Target, the HMG box domain-containing protein from Penicillium: MLSNYKSIDTFLSNHYTFKRGLPWGFAIYRCSYKDDSAWNRLLQHLEERIKTDLEYNKRMDLLPHHQFVINDDVNKFNGATSHDIRDHFNTWVKDQLPQVVASPDVLEHLQSSNRGLAPEYYLGARWNFCLFVDDFCLDALEHIDSINGPVVKILSKQWGNLSPEERKYQIHPDWHDGETDDELEMVGWMYIPTCECVWWYDLLEDQTAHWDGFYLRPPQLFDGCNIVDVGKDLARIRYQS

Starting minibinder: DYIEETVESLLEQAKDLTPNKVKKLSYFQLAKAAQYSPEEAEELADDFVDILRELYEETGNEDYLDVIESVVEEMSR

The two are predicted to dock like this:
Amino acid sequence: MLSNYKSIDTFLSNHYTFKRGLPWGFAIYRCSYKDDSAWNRLLQHLEERIKTDLEYNKRMDLLPHHQFVINDDVNKFNGATSHDIRDHFNTWVKDQLPQVVASPDVLEHLQSSNRGLAPEYYLGARWNFCLFVDDFCLDALEHIDSINGPVVKILSKQWGNLSPEERKYQIHPDWHDGETDDELEMVGWMYIPTCECVWWYDLLEDQTAHWDGFYLRPPQLFDGCNIVDVGKDLARIRYQS
Amino acid sequence: DYIEETVESLLEQAKDLTPNKVKKLSYFQLAKAAQYSPEEAEELADDFVDILRELYEETGNEDYLDVIESVVEEMSR
Repeated sequence: MLSNYKSIDTFLSNHYTFKRGLPWGFAIYRCSYKDDSAWNRLLQHLEERIKTDLEYNKRMDLLPHHQFVINDDVNKFNGATSHDIRDHFNTWVKDQLPQVVASPDVLEHLQSSNRGLAPEYYLGARWNFCLFVDDFCLDALEHIDSINGPVVKILSKQWGNLSPEERKYQIHPDWHDGETDDELEMVGWMYIPTCECVWWYDLLEDQTAHWDGFYLRPPQLFDGCNIVDVGKDLARIRYQS
Repeated sequence: DYIEETVESLLEQAKDLTPNKVKKLSYFQLAKAAQYSPEEAEELADDFVDILRELYEETGNEDYLDVIESVVEEMSR
């Protein structure tokens, strides 16, 4: 009676909405370009964590169908903010939908029936959420204590049509891209442990709205049974440059 | 014991968290427990309600009553 990533199963079998053979997995954006080896080690780490998670949950059958969409372009993404990544991800999803849905009739239905929501809103995690990796994520992997594992940043696309004024956070000089210990604002992204990527994918595949229920304002995150703060010292070091 | 460890963890962390964060932590732990055992998730939820009631009695903060209601509604799905 295992939770067993049932929402991923539903996606993989949905040949009425999607073309056959589509992979599951997040798009991921490289935002740090100081160290190619550190980036490659993070990607390898994510792959190994996904494999370990699927093995633990007796779902190794899902692994051959997993594929990240890697976005690695220094001219586009070096030092990109969550807003920059969200803008690119919105465009990418819009361009992908005609290619991934089962037929033009499906696309037309999605475009006409969502009552102001994006056509992809109910289509699952791959189309509504992505990962992004900045200097802090790479530094965390390279300097972590044994207990608090490395992190990636996960981003909600739905937060995306804000005016420039609405995109401004109250930014403390020592914080980055809306990080604070103040829970009063949602900033459209958060940290997750690298070992929880499959769990978050299946959760958000089940319902896009789970984002609001499980959201923690960065730099806090859920780590096992706890709420933890990812590396106040690492964030301070990064800010000092 | 997993249940006892999870209950002790919530109680310890709740001392320093806002009621909204206690709610979110409760949801996260219940979702994890339900992944493997709906029966353990229900037992855990009962223990969480007891903790939340105690927090309300100790602090007078009525937000904990709202958290209890949210936990009960989530387990009813």

All structures and binding outcomes here are predicted from modeled complexes, not measured.

## Trial 1

Is the binder substitution K24Q likely to harm binding?

Result: Yes, it is predicted to be harmful. In helix 2, binder K24 hydrogen-bonds to the backbone of target D212 and Y215 and lies against Y215 and F222. The variant cannot be placed reliably on the target; perhaps shorter, uncharged glutamine cannot replace lysine's bonds. The starting sequence remains the working design.

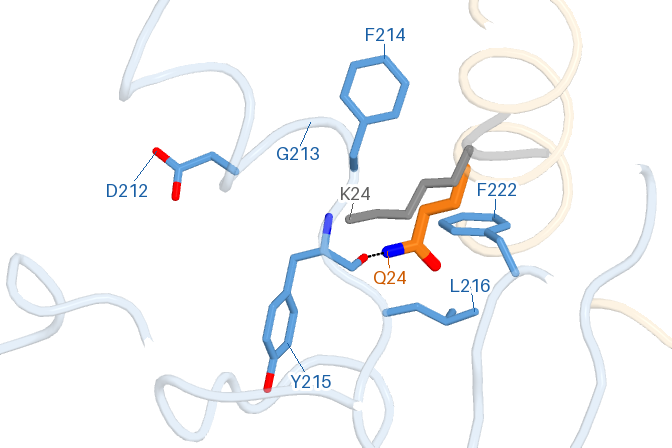
K24Q near target D212, Y215 and F222, with the old side chain gray, the new one orange and target residues blue. Dashes in these pictures mark polar contacts in a single prediction; only those that persist from model to model count as bonds in the text.

## Trial 2

How does binding shift, if at all, with Q13N?

Result: Predicted binding shifts upward. In helix 1, binder Q13 hydrogen-bonds to target N226 and the backbone of C225 and I227, whereas the shorter asparagine only grazes N226. Binder A31 gains contact with target W199, but the contacts do not readily explain the improvement. Q13N is kept.

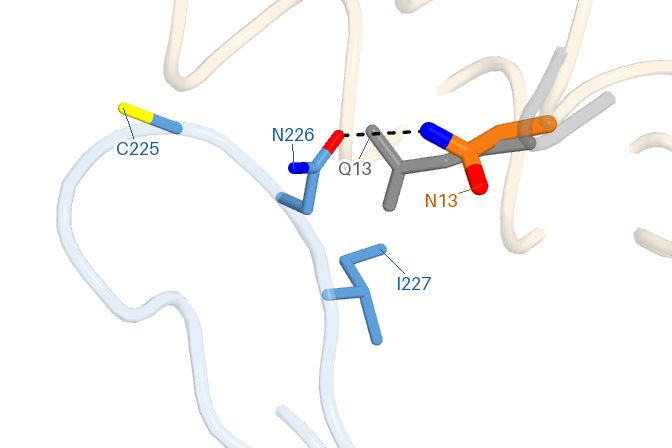
Q13N beside target C225, N226 and I227.

## Trial 3

Would the variant with F28Y and A34S be preferred over the working design?

Result: Yes, it is predicted to bind better. In helix 2, binder Y28 keeps the ring's packing against target W199 and F222 and adds a hydrogen bond to E196. Binder position 34 makes no lasting contact before or after. The tyrosine hydroxyl is a plausible cause, though neither substitution is tested alone. Both are kept.

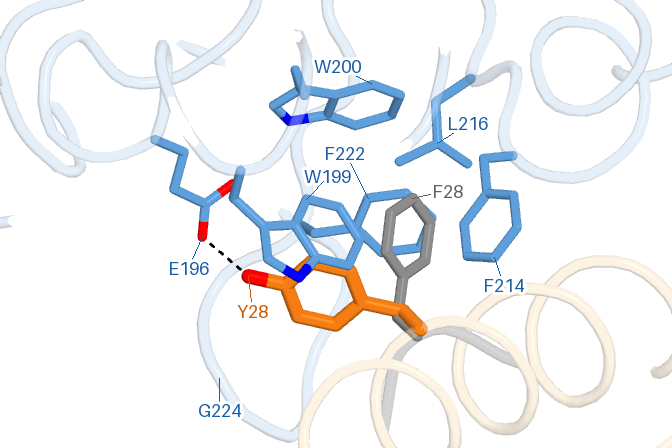
F28Y among target E196, W199 and F222.

## Trial 4

Is L10S affinity-enhancing, affinity-reducing or neutral?

Result: Neutral, as modeled. Leucine and serine at this helix 1 position both merely brush target C225, so there is probably little contact to lose. L10 stays.

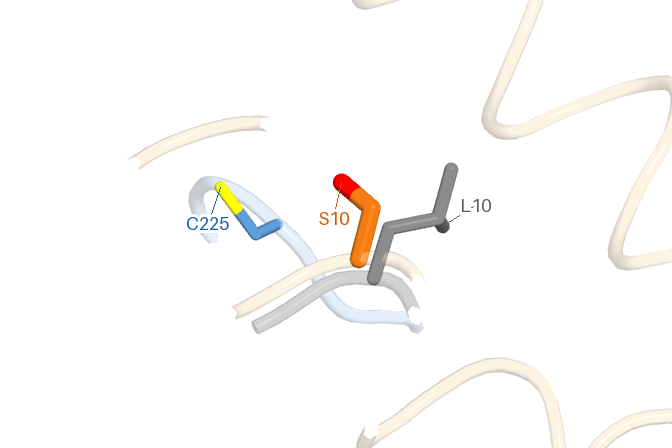
L10S near target C225.

## Trial 5

Is the R77W variant predicted to bind more strongly?

Result: No, it appears comparable. The binder's terminal arginine skims target Q207 and H210, and tryptophan finds no steady partner for its large ring. R77 stays.

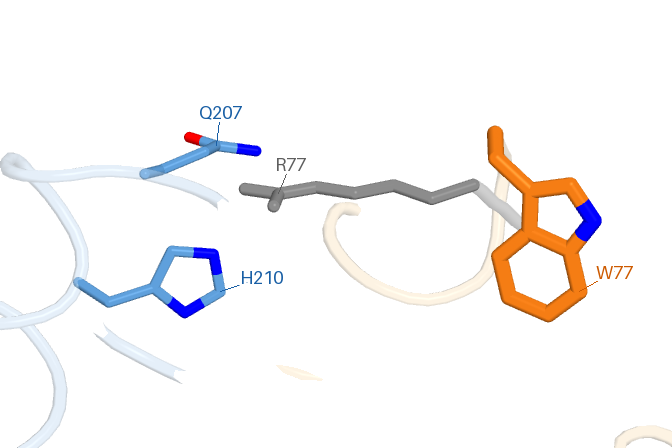
R77W with target Q207 and H210.

## Trial 6

Is N13R with K32S an upgrade over the working design?

Result: No, it is a large predicted downgrade. Beforehand, binder N13 hydrogen-bonds to the backbone of target C225 and rests on N226, while binder K32 forms a salt bridge with target E196 and lies against W199. The variant yields no dependable model of the complex. Serine cannot form that bridge, and arginine may be too bulky, but their effects cannot be separated. Neither is kept.

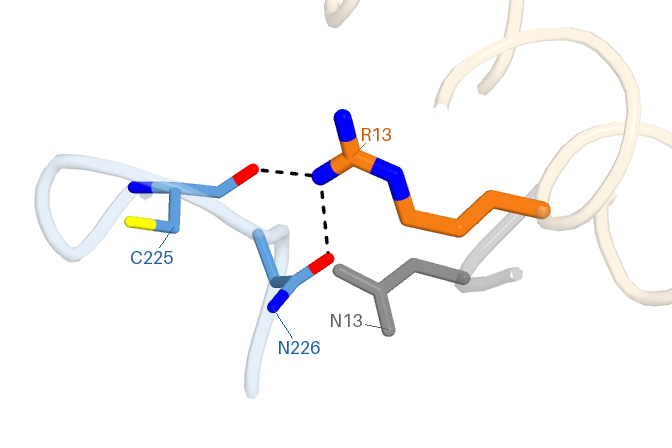
N13R beside target C225 and N226.

## Trial 7

Is Y28R likely to harm binding?

Result: Yes, it is predicted to be very harmful. Binder R28 forms a salt bridge with target E196 and touches F214 and F222, but loses tyrosine's packing against W199. Binder K32 also loses its own bridge to target E196. Arginine thus seems to compete with a neighbor for one acid while giving up an aromatic contact. Y28 stays.

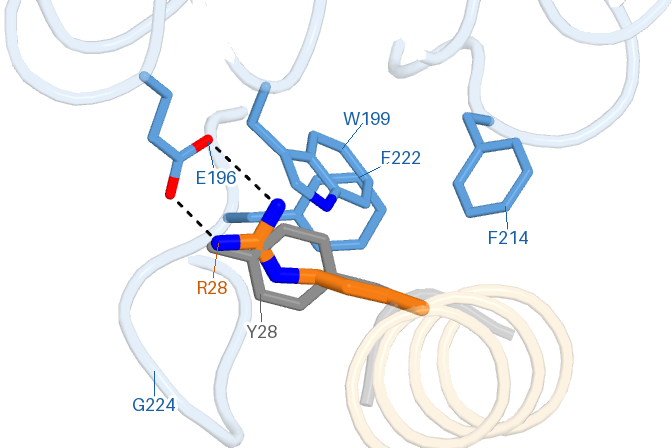
Y28R among target E196, W199, F214 and F222.

## Trial 8

Which way, if any, does binding move with K32V and Y36F?

Result: It shifts sharply downward in the prediction. Short, uncharged valine loses the salt bridge to target E196 and the packing against W199, and scarcely reaches F222. Binder position 36 trades contact with target Y56 for a glancing touch on L2. The lost bridge is a likely contributor, although this pair does not isolate it. Both are dropped.

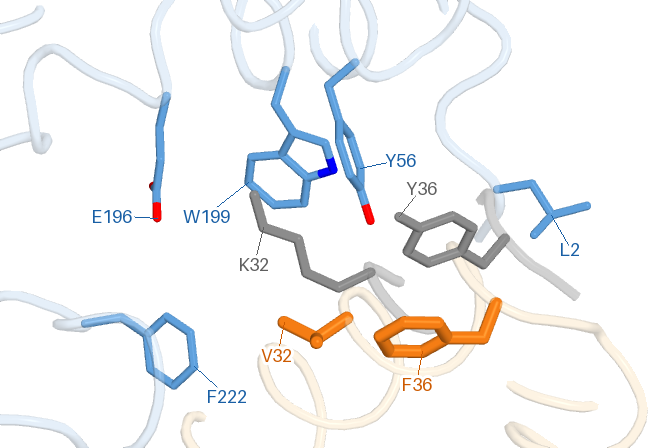
Y36F and K32V with target L2, Y56, E196, W199 and F222.

## Trial 9

Would S9A with Q35M be preferred for engaging the target?

Result: No; neither design is predicted to bind better. Binder position 9 rests against target C225 as either serine or alanine. Binder M35 keeps contact with target N4 and exchanges glutamine's hydrogen bond to W199 for packing against Y5 and W199, possibly an even trade. The working design is unchanged.

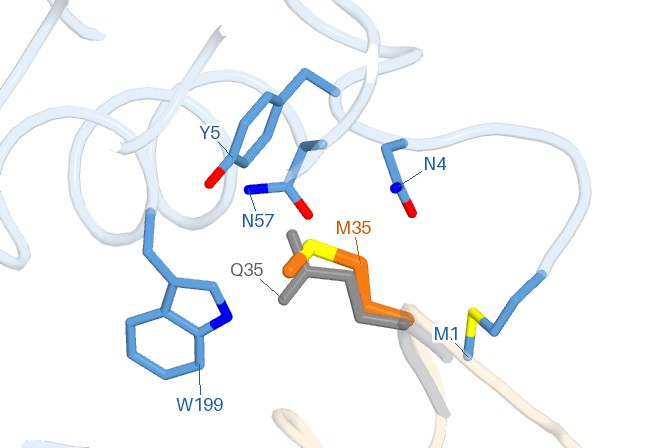
Q35M near target N4, Y5 and W199.

## Trial 10

Should L17F with K32R be classed as affinity-enhancing, affinity-reducing or neutral?

Result: Neutral, by prediction. In a binder loop, F17 settles against target N226 and I227, which leucine hardly reaches. Binder R32 preserves the salt bridge to target E196 and the contact with W199, suggesting that either long, positive side chain can serve. Neither substitution is kept.

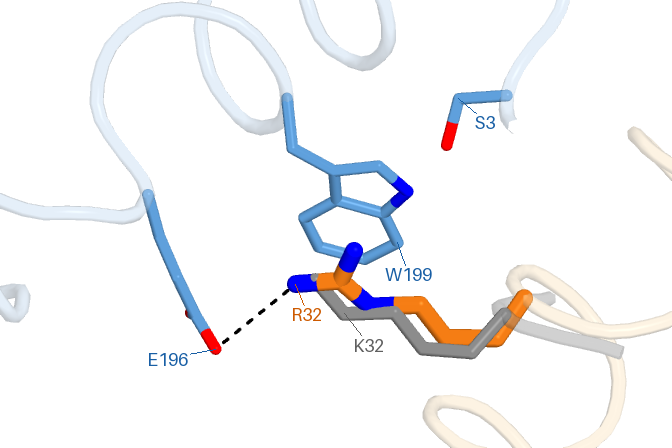
K32R beside target E196 and W199.

## Trial 11

Is the variant with N13Q and Q35W predicted to bind more strongly?

Result: No, it is expected to bind more weakly. Binder Q13 regains hydrogen bonds to target N226 and the I227 backbone. Binder W35 loses glutamine's hydrogen bond to target W199, but bonds through its backbone to target N4 and spreads over N4, Y5, V198, W199 and D202. These richer contacts do not explain the decline. Undoing Q13N may contribute, given trial 2. Both are dropped.

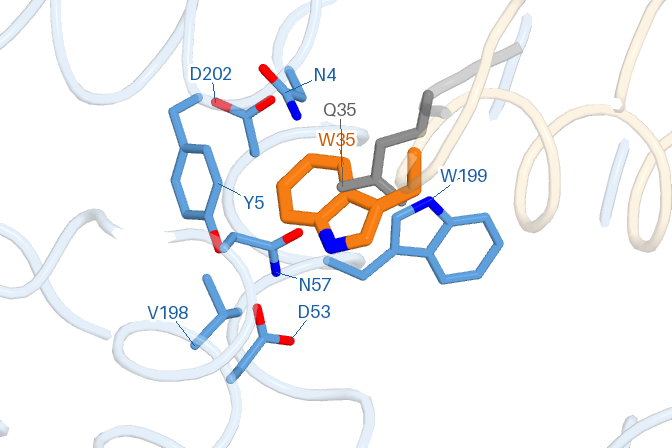
Q35W among target N4, Y5, V198, W199 and D202.

## Trial 12

Is E74F an upgrade over the working design for binding?

Result: Yes, it is a predicted upgrade. In helix 4, binder E74 has no stable target contact, whereas phenylalanine meets target F214. Binder Y27 also gains contact with target G213. The new ring probably helps by shielding more of the target's aromatic surface from water. E74F is kept.

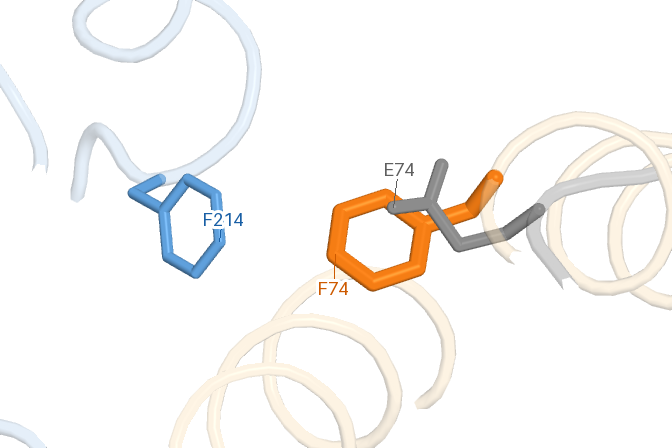
E74F with target F214.

## Trial 13

Is R77Q likely to harm binding?

Result: No, it is predicted to be neutral. Binder R77 has no steady partner in the working design, and glutamine only grazes target Q207. As with tryptophan, the chain's end seems to matter little. R77 stays.

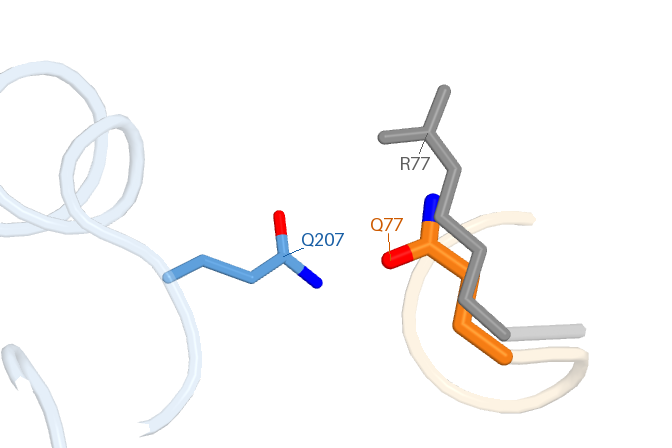
R77Q near target Q207.

## Trial 14

How does binding shift, if at all, with L25T?

Result: Predicted binding shifts far downward. In helix 2, binder L25 nestles against target C225, N226 and I227; threonine only skims F222, C225 and I227. Binder N13 also loses its bond to the target C225 backbone and swaps packing against N226 for a hydrogen bond. Threonine is probably too small and polar for this patch. L25 stays.

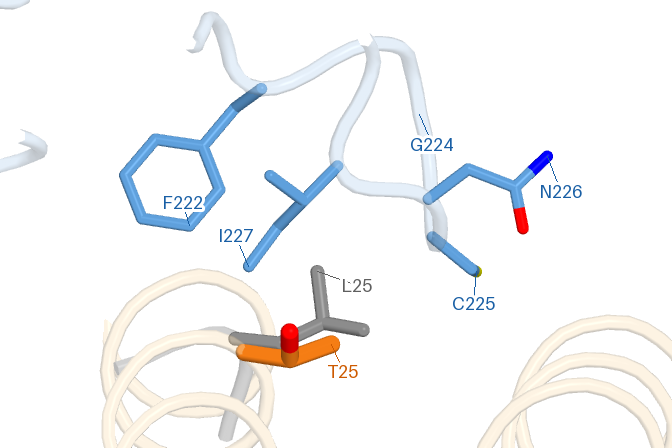
L25T among target F222, C225, N226 and I227.

## Trial 15

Would the Q35F variant be preferred over the working design?

Result: No; their predicted binding is about equal. Binder F35 gives up the hydrogen bond to target W199, makes backbone-to-backbone bonds with target L2 and N4, and lies against S3, N4, Y5, N57 and W199. The broader contact brings no evident benefit, for reasons the contacts leave unclear. Q35 stays.

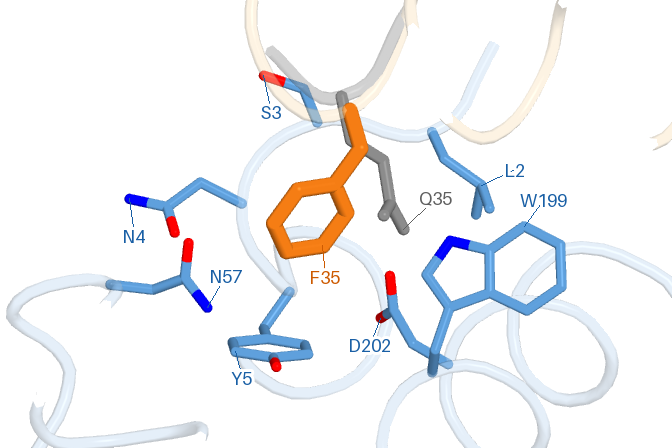
Q35F among target L2, S3, N4, Y5, N57 and W199.

## What the target wants

The best design carries Q13N, F28Y, A34S and E74F. It is predicted to bind far better than the start, with a confidently modeled interface.

Final sequence: DYIEETVESLLENAKDLTPNKVKKLSYYQLAKASQYSPEEAEELADDFVDILRELYEETGNEDYLDVIESVVEFMSR

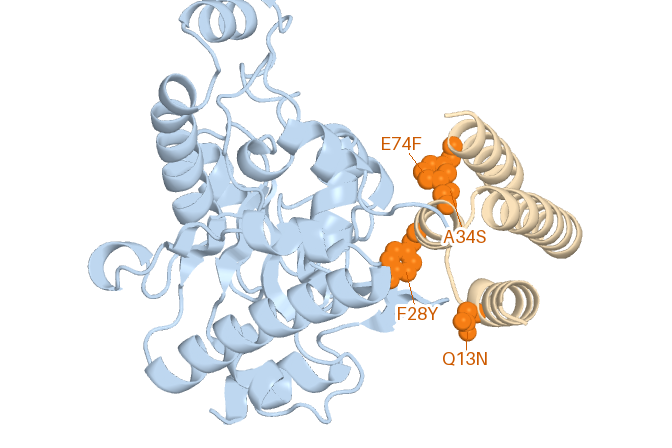
The final complex, with the target pale blue, the binder pale orange and side chains that differ from the start as orange spheres.

The predictions favor an interface carried by binder helix 2. They prefer lysine at 24 to reach the backbone of target D212 and Y215, and hydrophobic leucine at 25 against target C225 to I227. Target E196 and W199 are best served by tyrosine at binder position 28 and a long, positive side chain, lysine or arginine, at 32. Beyond this helix, they favor asparagine over glutamine at 13, and phenylalanine at 74, which joins binder Y27 and A31 around target F214.

The predictions disfavor shortening binder K24 or L25, replacing the ring at 28 with arginine, and variants that remove the charge at 32, though that loss is tested only in pairs. The substitutions tried at binder positions 9, 10, 17, 35 and 77 bring no predicted gain, even where they add contacts.